Student: A tyrosine on a helix stands out at this site on the BRCT domain of Coxiella burnetii DNA ligase.

The target sequence is: VVKSEIAGKTFVLTGALKSLTREEAEEKIERSGGKATSSVSKNTDYVIVGENPGSKYEKAKALGISLIDEEAFLKLLKS

The starting nanobody is: EVQLVESGGGLVQPGGSLRLSCAASGRTSSIGLMAWYRQAPGKGRELVAGILSSGTTFYADSVKGRFTISRDNAKNTLYLQMNSLRPEDTAVYYCAADLMIYRGGIPVTPTGGDYWGQGTLVTVSS

Backbone model:
């Protein structure tokens, strides 16, 4: 059984992606076994940083949550 | 290791402009995020702007439209162009860098604030 690098992980999207709408990104996460949420918490595994992110970046920094950019996220989807 | 040195601070009138620089040295190819923070007297440190190694930028709401972050990869230098300065922008400005690691073959930037400069003072006053 091949496990997705996304499965079992929680993602928060902040800002605008160039390649995907927010809805498309969230759907792809959930189809791969991950969870997309609207709020950053200590249980968040990754914050996906698009253009012009808002306060979610500051919360991610305060909680020590790892960041990935759009290119890294797209690579993660292909794995 | 990474060393960060800020410069470009000073006294400026309201409405004026300054450009801050942050020279990075050491393991600069491993930097995944560079950012400017500021700390006003008696207040906590707050994010001003950041730039990921991909070029993606982000800004605090209080500075959007007035400040521009940029990076010169050839010089390993981070810049903050500050326009339309206001008295409330008065603070010590810090450069920070977080290192990129690879997790499962993808680049990930943990946000623990790995390296900080010593700060440069910006005073906006008549």
């Amino acid at each position: 059984v091949v496990k997705s690098e996304i499965a079992g992980k929680t993602f928060v999207l902040t800002g605008a992606l160039k390649s995907l709408t927010r809805e498309e990104a969230e759907e792809k996460i959930e189809r791969s076994g991950g969870k997309a949420t609207s709020s950053v918490s200590k249980n968040t595994d990754y914050v996906i940083v698009g253009e012009n992110p808002g306060s979610k970046y500051e919360k991610a920094k305060a909680l020590g949550i790892s960041l990935i950019d759009e290119e890294a996220f797209l690579k993660l989807l292909k794995s | 290791e990474v060393q960060l040195v800020e410069s470009g601070g000073g006294l400026v009138q309201p409405g004026g402009s300054l450009r801050l620089s942050c020279a990075a040295s050491g393991r600069t190819s491993s930097i995944g995020l560079m950012a400017w923070y500021r700390q006003a007297p008696g207040k906590g440190r707050e994010l001003v702007a950041g730039i990921l190694s991909s070029g993606t930028t982000f800004y605090a709401d209080s500075v959007k439209g007035r400040f521009t972050i940029s990076r010169d990869n050839a010089k390993n230098t981070l810049y903050l162009q500050m326009n339309s300065l206001r008295p409330e922008d008065t603070a010590v400005y810090y450069c920070a860098a977080d290192l990129m690691i690879y997790r499962g073959g993808i680049p990930v930037t943990p946000t623990g604030g790995d390296y900080w400069g010593q700060g440069t003072l910006v005073t906006v006053s008549s």

How do they meet?

Tutor: All structures and binding effects here are computed, not measured. Numbering runs sequentially along each chain, with no antibody scheme. That tyrosine is target Tyr57, and binder Leu47 and Phe58 rest against it. Binder Ser54, in CDR2, hydrogen-bonds to target Asp69. In the binder's CDR3, Asp98 forms a salt bridge with target Lys61, Ile106 through Val108 cover a largely nonpolar patch, and Thr109 pairs its backbone with that of target Leu67. This design is our first reference, the best so far, on which changes are made.

Student: What happens with isoleucine in place of the binder's Phe58?

Tutor: Predicted binding is much weaker. Phe58 lies against target Pro53 and Tyr57, whereas the new design cannot be placed with confidence. A flat aromatic ring probably fits those two rings better than a branched side chain does.

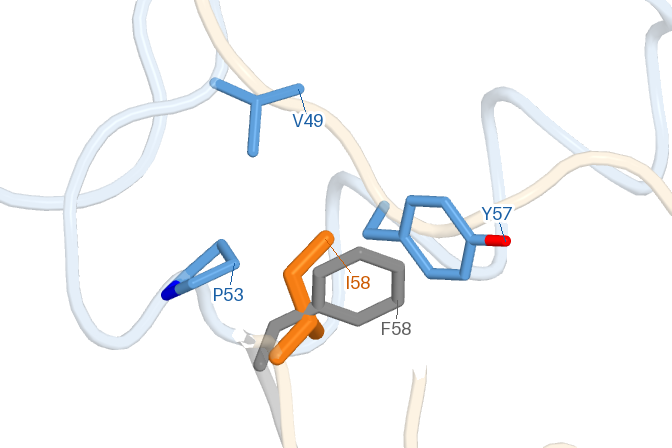
Isoleucine in place of Phe58, overlaid on the reference pose near target Pro53 and Tyr57, with the old side chain gray, the new one orange and the target's residues blue. Dashes in these pictures mark polar contacts in a single prediction; the text follows the consensus of the predictions, so the two can differ.

Student: And arginine in place of Gly112?

Tutor: Predicted binding is about the same. Neither residue keeps a steady contact with the target, so the added charge seems to find no partner. The reference stays.

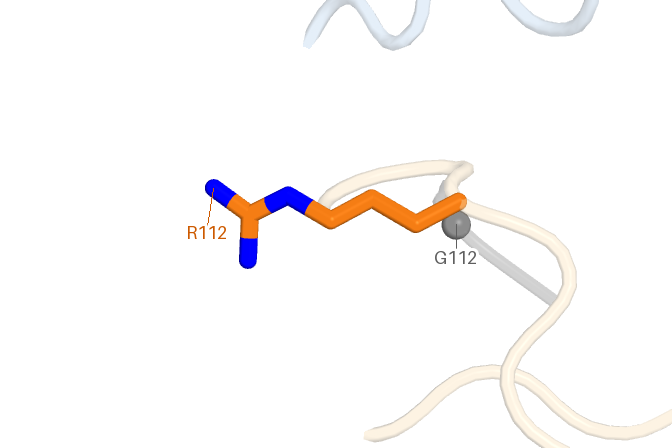
Arginine in place of Gly112, with no target residue near enough to show.

Student: How about isoleucine in place of Thr56, with tyrosine in place of Ile106?

Tutor: The pair weakens predicted binding. Thr56 grazes target Val49, Gly50 and Glu51, while Ile106 sits against target Lys75 and Leu76. No reliable arrangement emerges for the new design, so either change could be responsible.

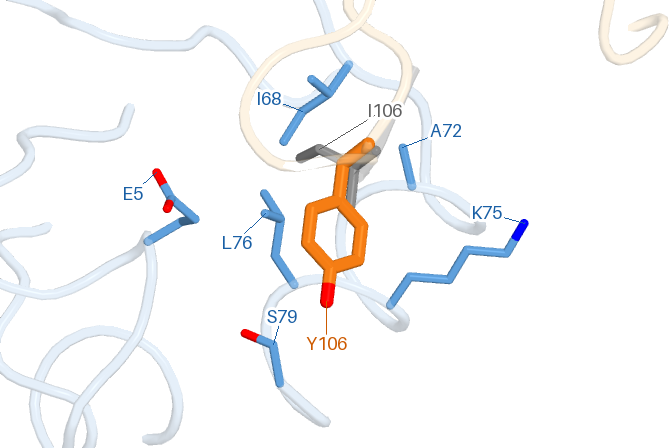
Tyrosine in place of Ile106, near target Ala72, Lys75 and Leu76.

Student: What about asparagine in place of Ser54 and tyrosine in place of Gly113?

Tutor: Predicted binding is far weaker. In the reference, Ser54 bonds to target Asp69 and Gly113 just reaches target Lys61. Larger residues might crowd either spot, but the new complex is too uncertain to tell.

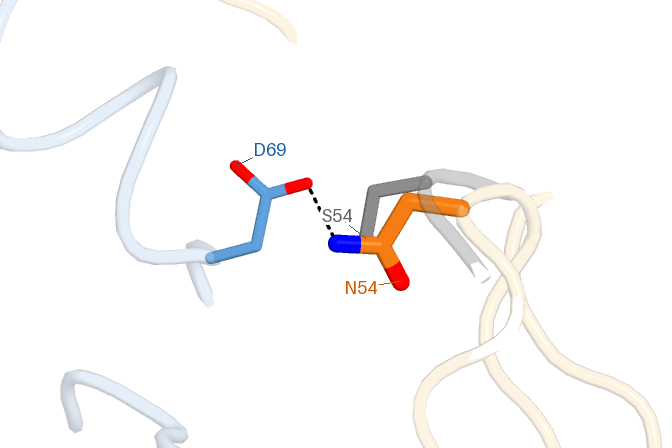
Asparagine in place of Ser54, beside target Asp69.

Student: Suppose histidine goes in place of both Ser54 and Pro110?

Tutor: That gives weaker predicted binding. The design gives up the hydroxyl suited to target Asp69, along with a proline that brushes target Ser66 and may stiffen CDR3. Without a dependable pose, the histidines' contacts are unknown.

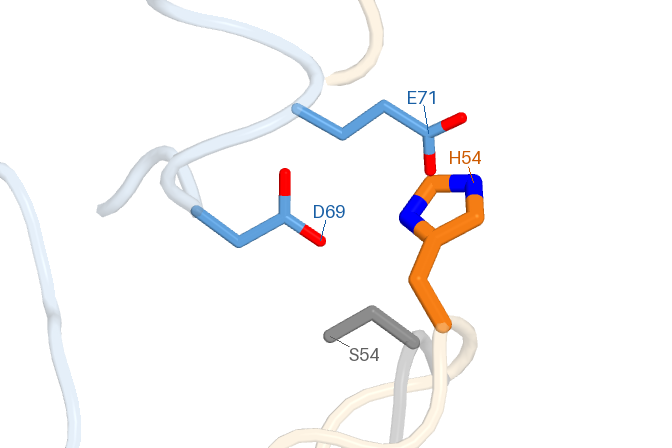
Histidine in place of Ser54, near target Asp69 and Glu71.

Student: What comes of asparagine in place of Asp98, plus tyrosine in place of Gly104?

Tutor: Binding is predicted to be much weaker. Asparagine lacks the charge that pairs with target Lys61, and tyrosine adds bulk where glycine only skims target Glu5. The design has no trustworthy placement, and we cannot pin the loss on either change.

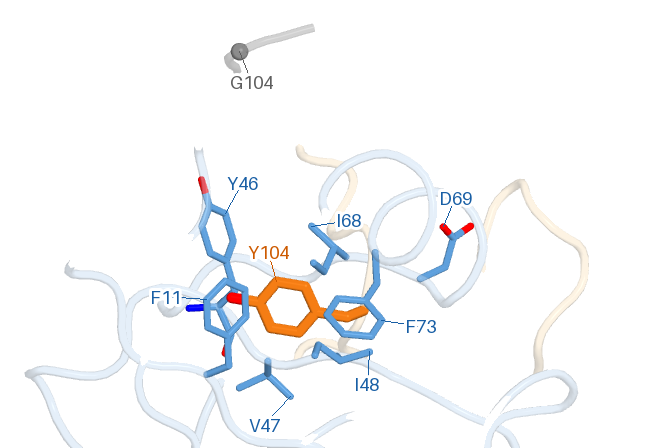
Tyrosine in place of Gly104, overlaid on the reference pose near target Tyr46, Ile68 and Phe73.

Student: And isoleucine in place of Phe58 together with methionine in place of Val108?

Tutor: Predicted binding is again far weaker. Val108 nestles against target Tyr46 and Ile68, but how methionine would sit is unresolved. The change at 58 is already very costly alone, so this says little about position 108.

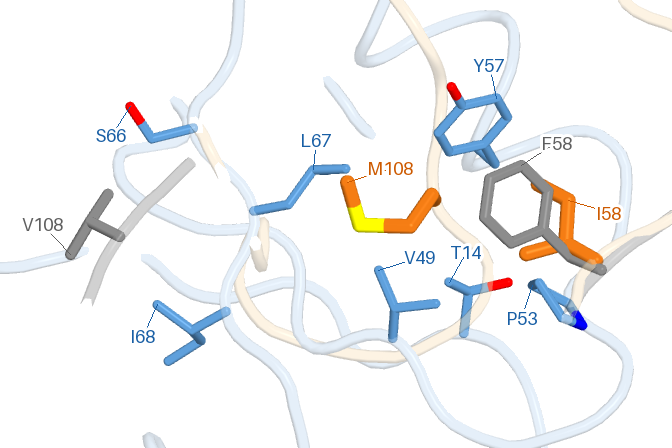
Methionine in place of Val108 and isoleucine in place of Phe58, overlaid on the reference pose near target Pro53, Tyr57 and Ile68.

Student: What about methionine in place of Phe58, with serine in place of Pro107?

Tutor: Expected binding weakens sharply. The binder loses the ring against target Pro53 and Tyr57 and the proline against target Ala72, and finds no convincing pose. Both replacements are more flexible, which may blur the fit.

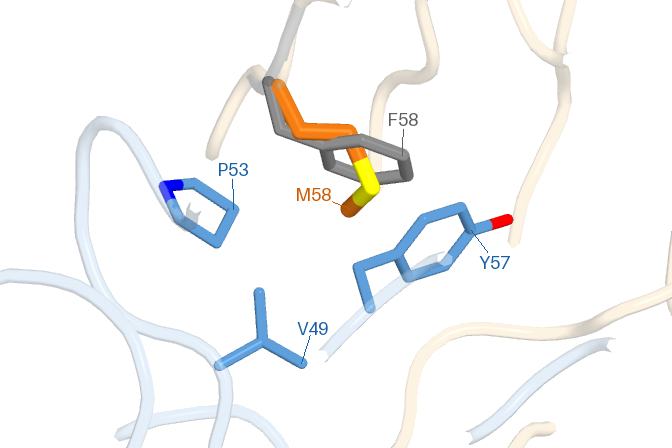
Methionine in place of Phe58, overlaid on the reference pose near target Val49, Pro53 and Tyr57.

Student: How does isoleucine in place of Thr109 fare?

Tutor: Predicted binding is stronger, and this design becomes the reference. Both residues make the same backbone hydrogen bond with target Leu67, so the contacts don't explain the gain. Isoleucine keeps threonine's branched shape, which favors an extended backbone, and may be a better nonpolar neighbor for the leucine.

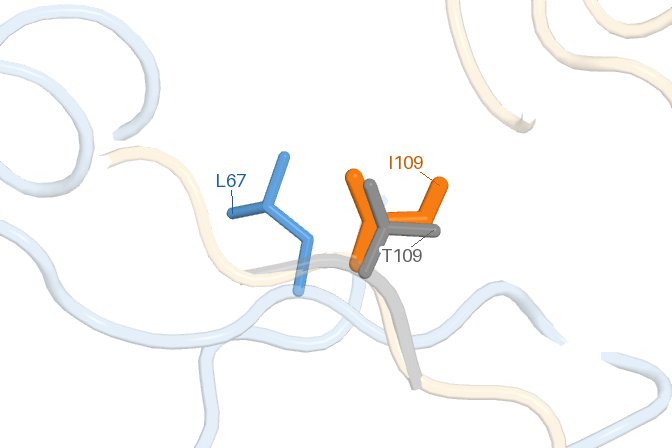
Isoleucine in place of Thr109, beside target Leu67.

Student: With Ile109 carried forward, what does threonine in place of Phe58 do?

Tutor: It makes predicted binding weaker. Threonine still meets target Tyr57 but no longer Pro53. The pose shifts, and binder Ser54 loses its bond to target Asp69. This suggests that the larger ring helps hold CDR2 in position.

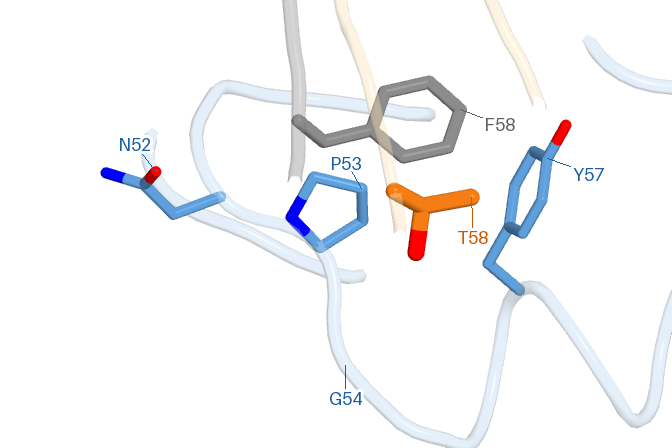
Threonine in place of Phe58, near target Pro53 and Tyr57.

Student: And histidine in place of Val108, with methionine in place of Ile109?

Tutor: Much weaker binding is predicted. The reference residues lie against target Tyr46 and Ile68 and pair with the backbone of target Leu67, while their replacements cannot be located reliably. A polar ring may suit that patch poorly, or losing both branched residues may loosen the segment.

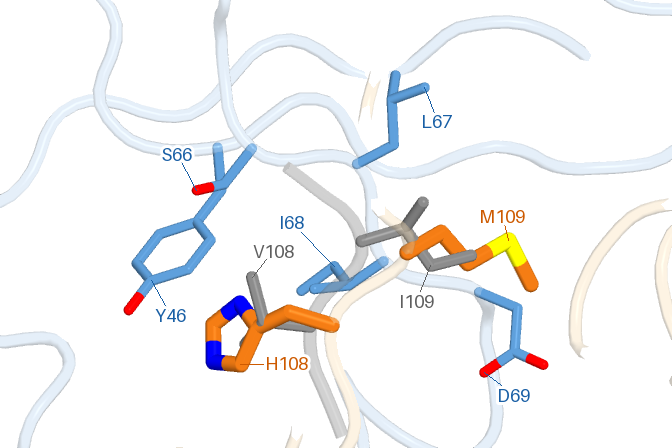
Histidine in place of Val108 and methionine in place of Ile109, near target Tyr46, Leu67 and Ile68.

Student: What about tyrosine in place of Leu33 and asparagine in place of Pro110?

Tutor: Predicted binding is far weaker. Tyrosine, in CDR1, meets target Tyr57 as leucine does, while asparagine drops proline's light touch on target Ser66. Binder Val108 picks up that serine, but hydrogen bonds disappear from binder Ser54 to target Asp69 and from binder Thr111 to the backbone of target Ala60. Those indirect losses may be the cost.

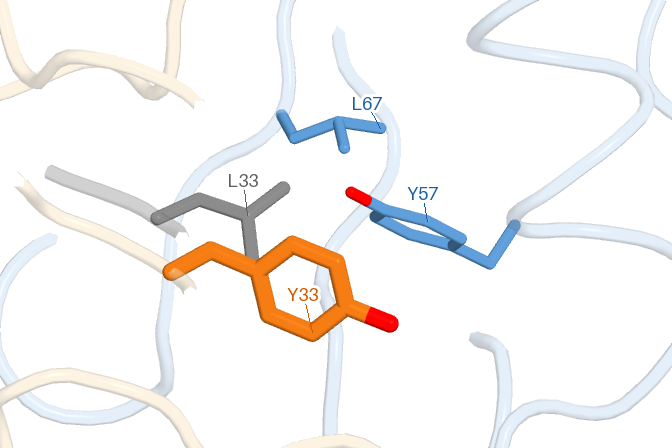
Tyrosine in place of Leu33, near target Tyr57 and Leu67.

Student: How about asparagine in place of Gly112, with alanine in place of Asp114?

Tutor: Computed binding weakens greatly. In this reference, Gly112 only grazes target Gly64 and Asp114 has no lasting target contact. The new pose is uncertain, and those sparse contacts don't account for the drop.

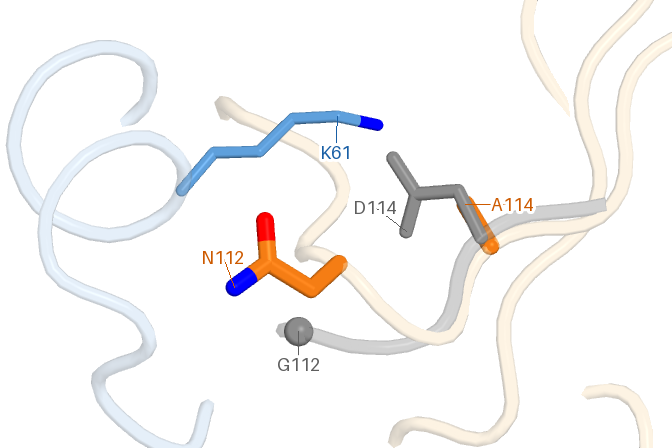
Asparagine in place of Gly112 and alanine in place of Asp114, overlaid on the reference pose near target Lys61.

Student: What follows from tryptophan in place of Gly105 and serine in place of Pro110?

Tutor: Predicted binding is weaker. Tryptophan reaches target Lys75, Leu76 and Ser79, where glycine has no steady contact, and binder Ile109 now leans on target Leu67. However, serine leaves target Ser66, binder Ile106 comes off target Ala72 and Lys75, and binder Thr111 loses its bond to target Ala60. The new contacts may simply displace better ones.

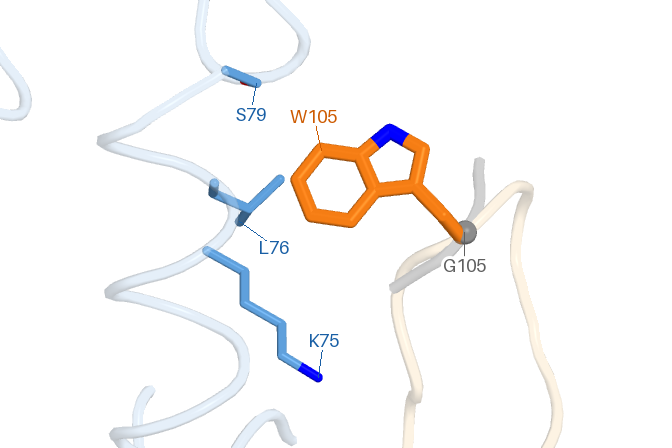
Tryptophan in place of Gly105, near target Lys75, Leu76 and Ser79.

Student: And valine in place of Leu52, with histidine in place of Ile109?

Tutor: This design has much weaker predicted binding. In the reference, Leu52 lightly touches target Val49 and Asp69, and Ile109 pairs with target Leu67. Shorter reach at 52 or greater polarity at 109 could matter, but there is no credible pose to judge from.

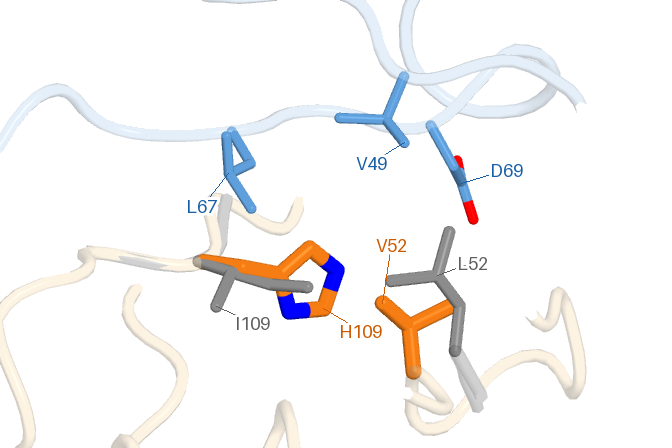
Histidine in place of Ile109 and valine in place of Leu52, near target Val49, Leu67 and Asp69.

Student: What about isoleucine in place of Phe58 with alanine in place of Asp98?

Tutor: Predicted binding comes out far weaker. Isoleucine keeps target Tyr57 but loses Pro53, and alanine forgoes the salt bridge to target Lys61. Binder Leu52, Lys64 and Ile109 gain contacts, while binder Leu33 and Ile106 lose some. Removing the ring could suffice to explain this, so alanine's part is unclear.

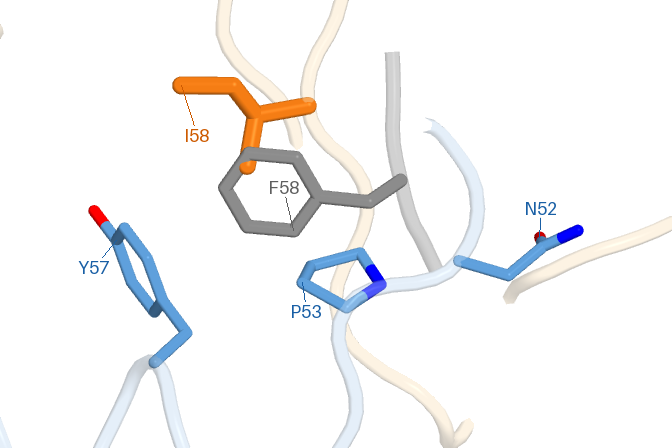
Isoleucine in place of Phe58, near target Asn52, Pro53 and Tyr57.

Student: How do tyrosine in place of Ser54 and glutamine in place of Ile109 fare?

Tutor: They leave predicted binding much weaker. Tyrosine bonds to target Asp69 through its backbone and lies against target Asp69, Glu71 and Ala72. Glutamine keeps the backbone bond with target Leu67, and binder Leu52 settles against target Asp69. The contacts look richer and don't explain the loss.

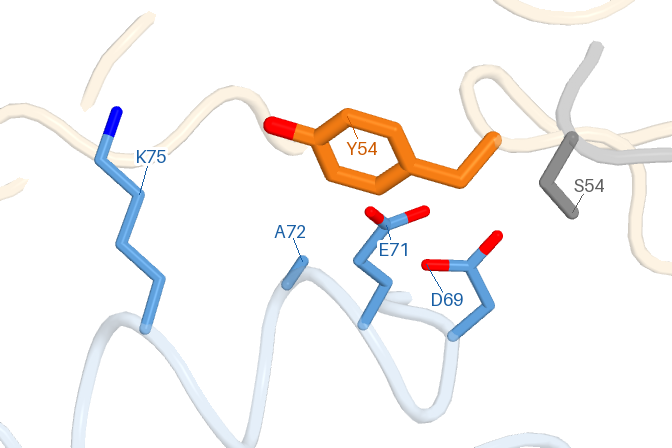
Tyrosine in place of Ser54, near target Asp69, Glu71 and Ala72.

Student: And glutamine in place of Thr56, with leucine in place of Asp98?

Tutor: Predicted binding is much stronger, and both changes enter the reference. Where threonine only skims target Gly50 and Glu51, the longer glutamine hydrogen-bonds to the backbone of target Val49. Leucine trades the salt bridge with target Lys61 for a light touch on target Leu67. Binder Leu52 also closes on target Asp69, while binder Leu33 leaves target Tyr57. Either change may drive the gain, but that salt bridge is evidently dispensable here.

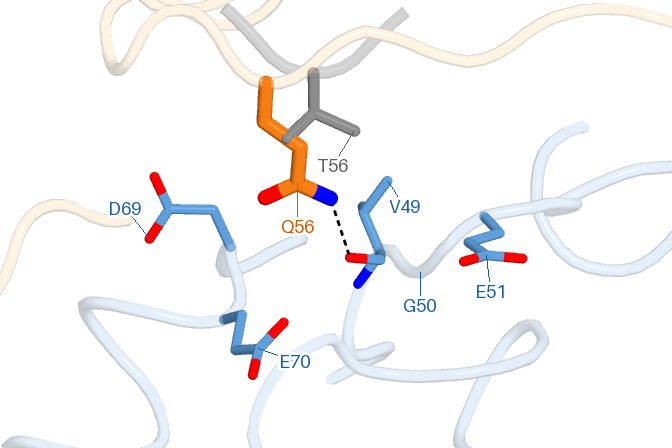
Glutamine in place of Thr56, near target Val49, Gly50 and Glu51.

Student: Which design is best overall?

Tutor: That one, with glutamine in place of Thr56, leucine in place of Asp98 and isoleucine in place of Thr109. Its interface is confidently modelled, and its predicted binding is far stronger than the starting design's.

Its sequence is: EVQLVESGGGLVQPGGSLRLSCAASGRTSSIGLMAWYRQAPGKGRELVAGILSSGQTFYADSVKGRFTISRDNAKNTLYLQMNSLRPEDTAVYYCAALLMIYRGGIPVIPTGGDYWGQGTLVTVSS

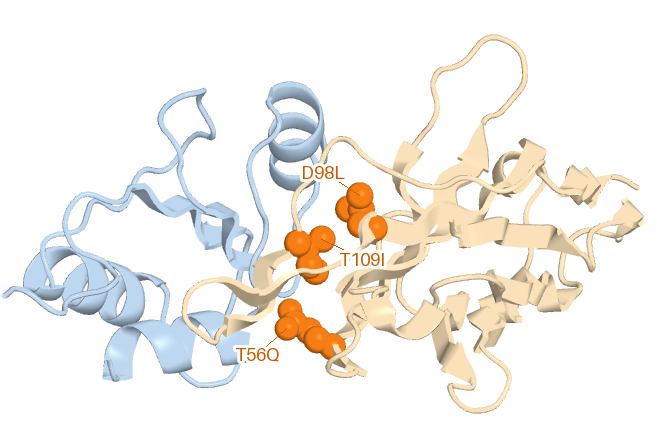
The whole final complex, with the target pale blue, the binder pale orange and the side chains that differ from the start as orange spheres.

Student: So what does this target want from a binder?

Tutor: The predictions favor phenylalanine at binder position 58, spanning target Val49, Pro53 and Tyr57. Binder Leu47 and Tyr37 also engage that tyrosine, by nonpolar contact and a hydrogen bond respectively. In CDR2, the favored design has a small serine at 54 for target Asp69 and a longer hydrogen-bonding glutamine at 56 for the backbone of target Val49.

In CDR3, the predictions favor a nonpolar run. Binder Ile106 and Pro107 lie on the target helix around Ala72, Val108 covers target Tyr46 and Ile68, and Ile109 pairs with target Leu67, followed by binder Thr111 bonding to the backbone of target Ile65. Position 98 can be nonpolar, at least alongside Gln56, with binder Asp114 supplying a salt bridge to target Lys61.

They argue most clearly against replacing Phe58. Designs with larger residues at 54, or without Val108, Ile109 or Pro110 where the reference has them, also have weaker predicted binding, though that evidence comes from paired changes. Added bulk deserves caution wherever its new contacts come at the expense of existing ones.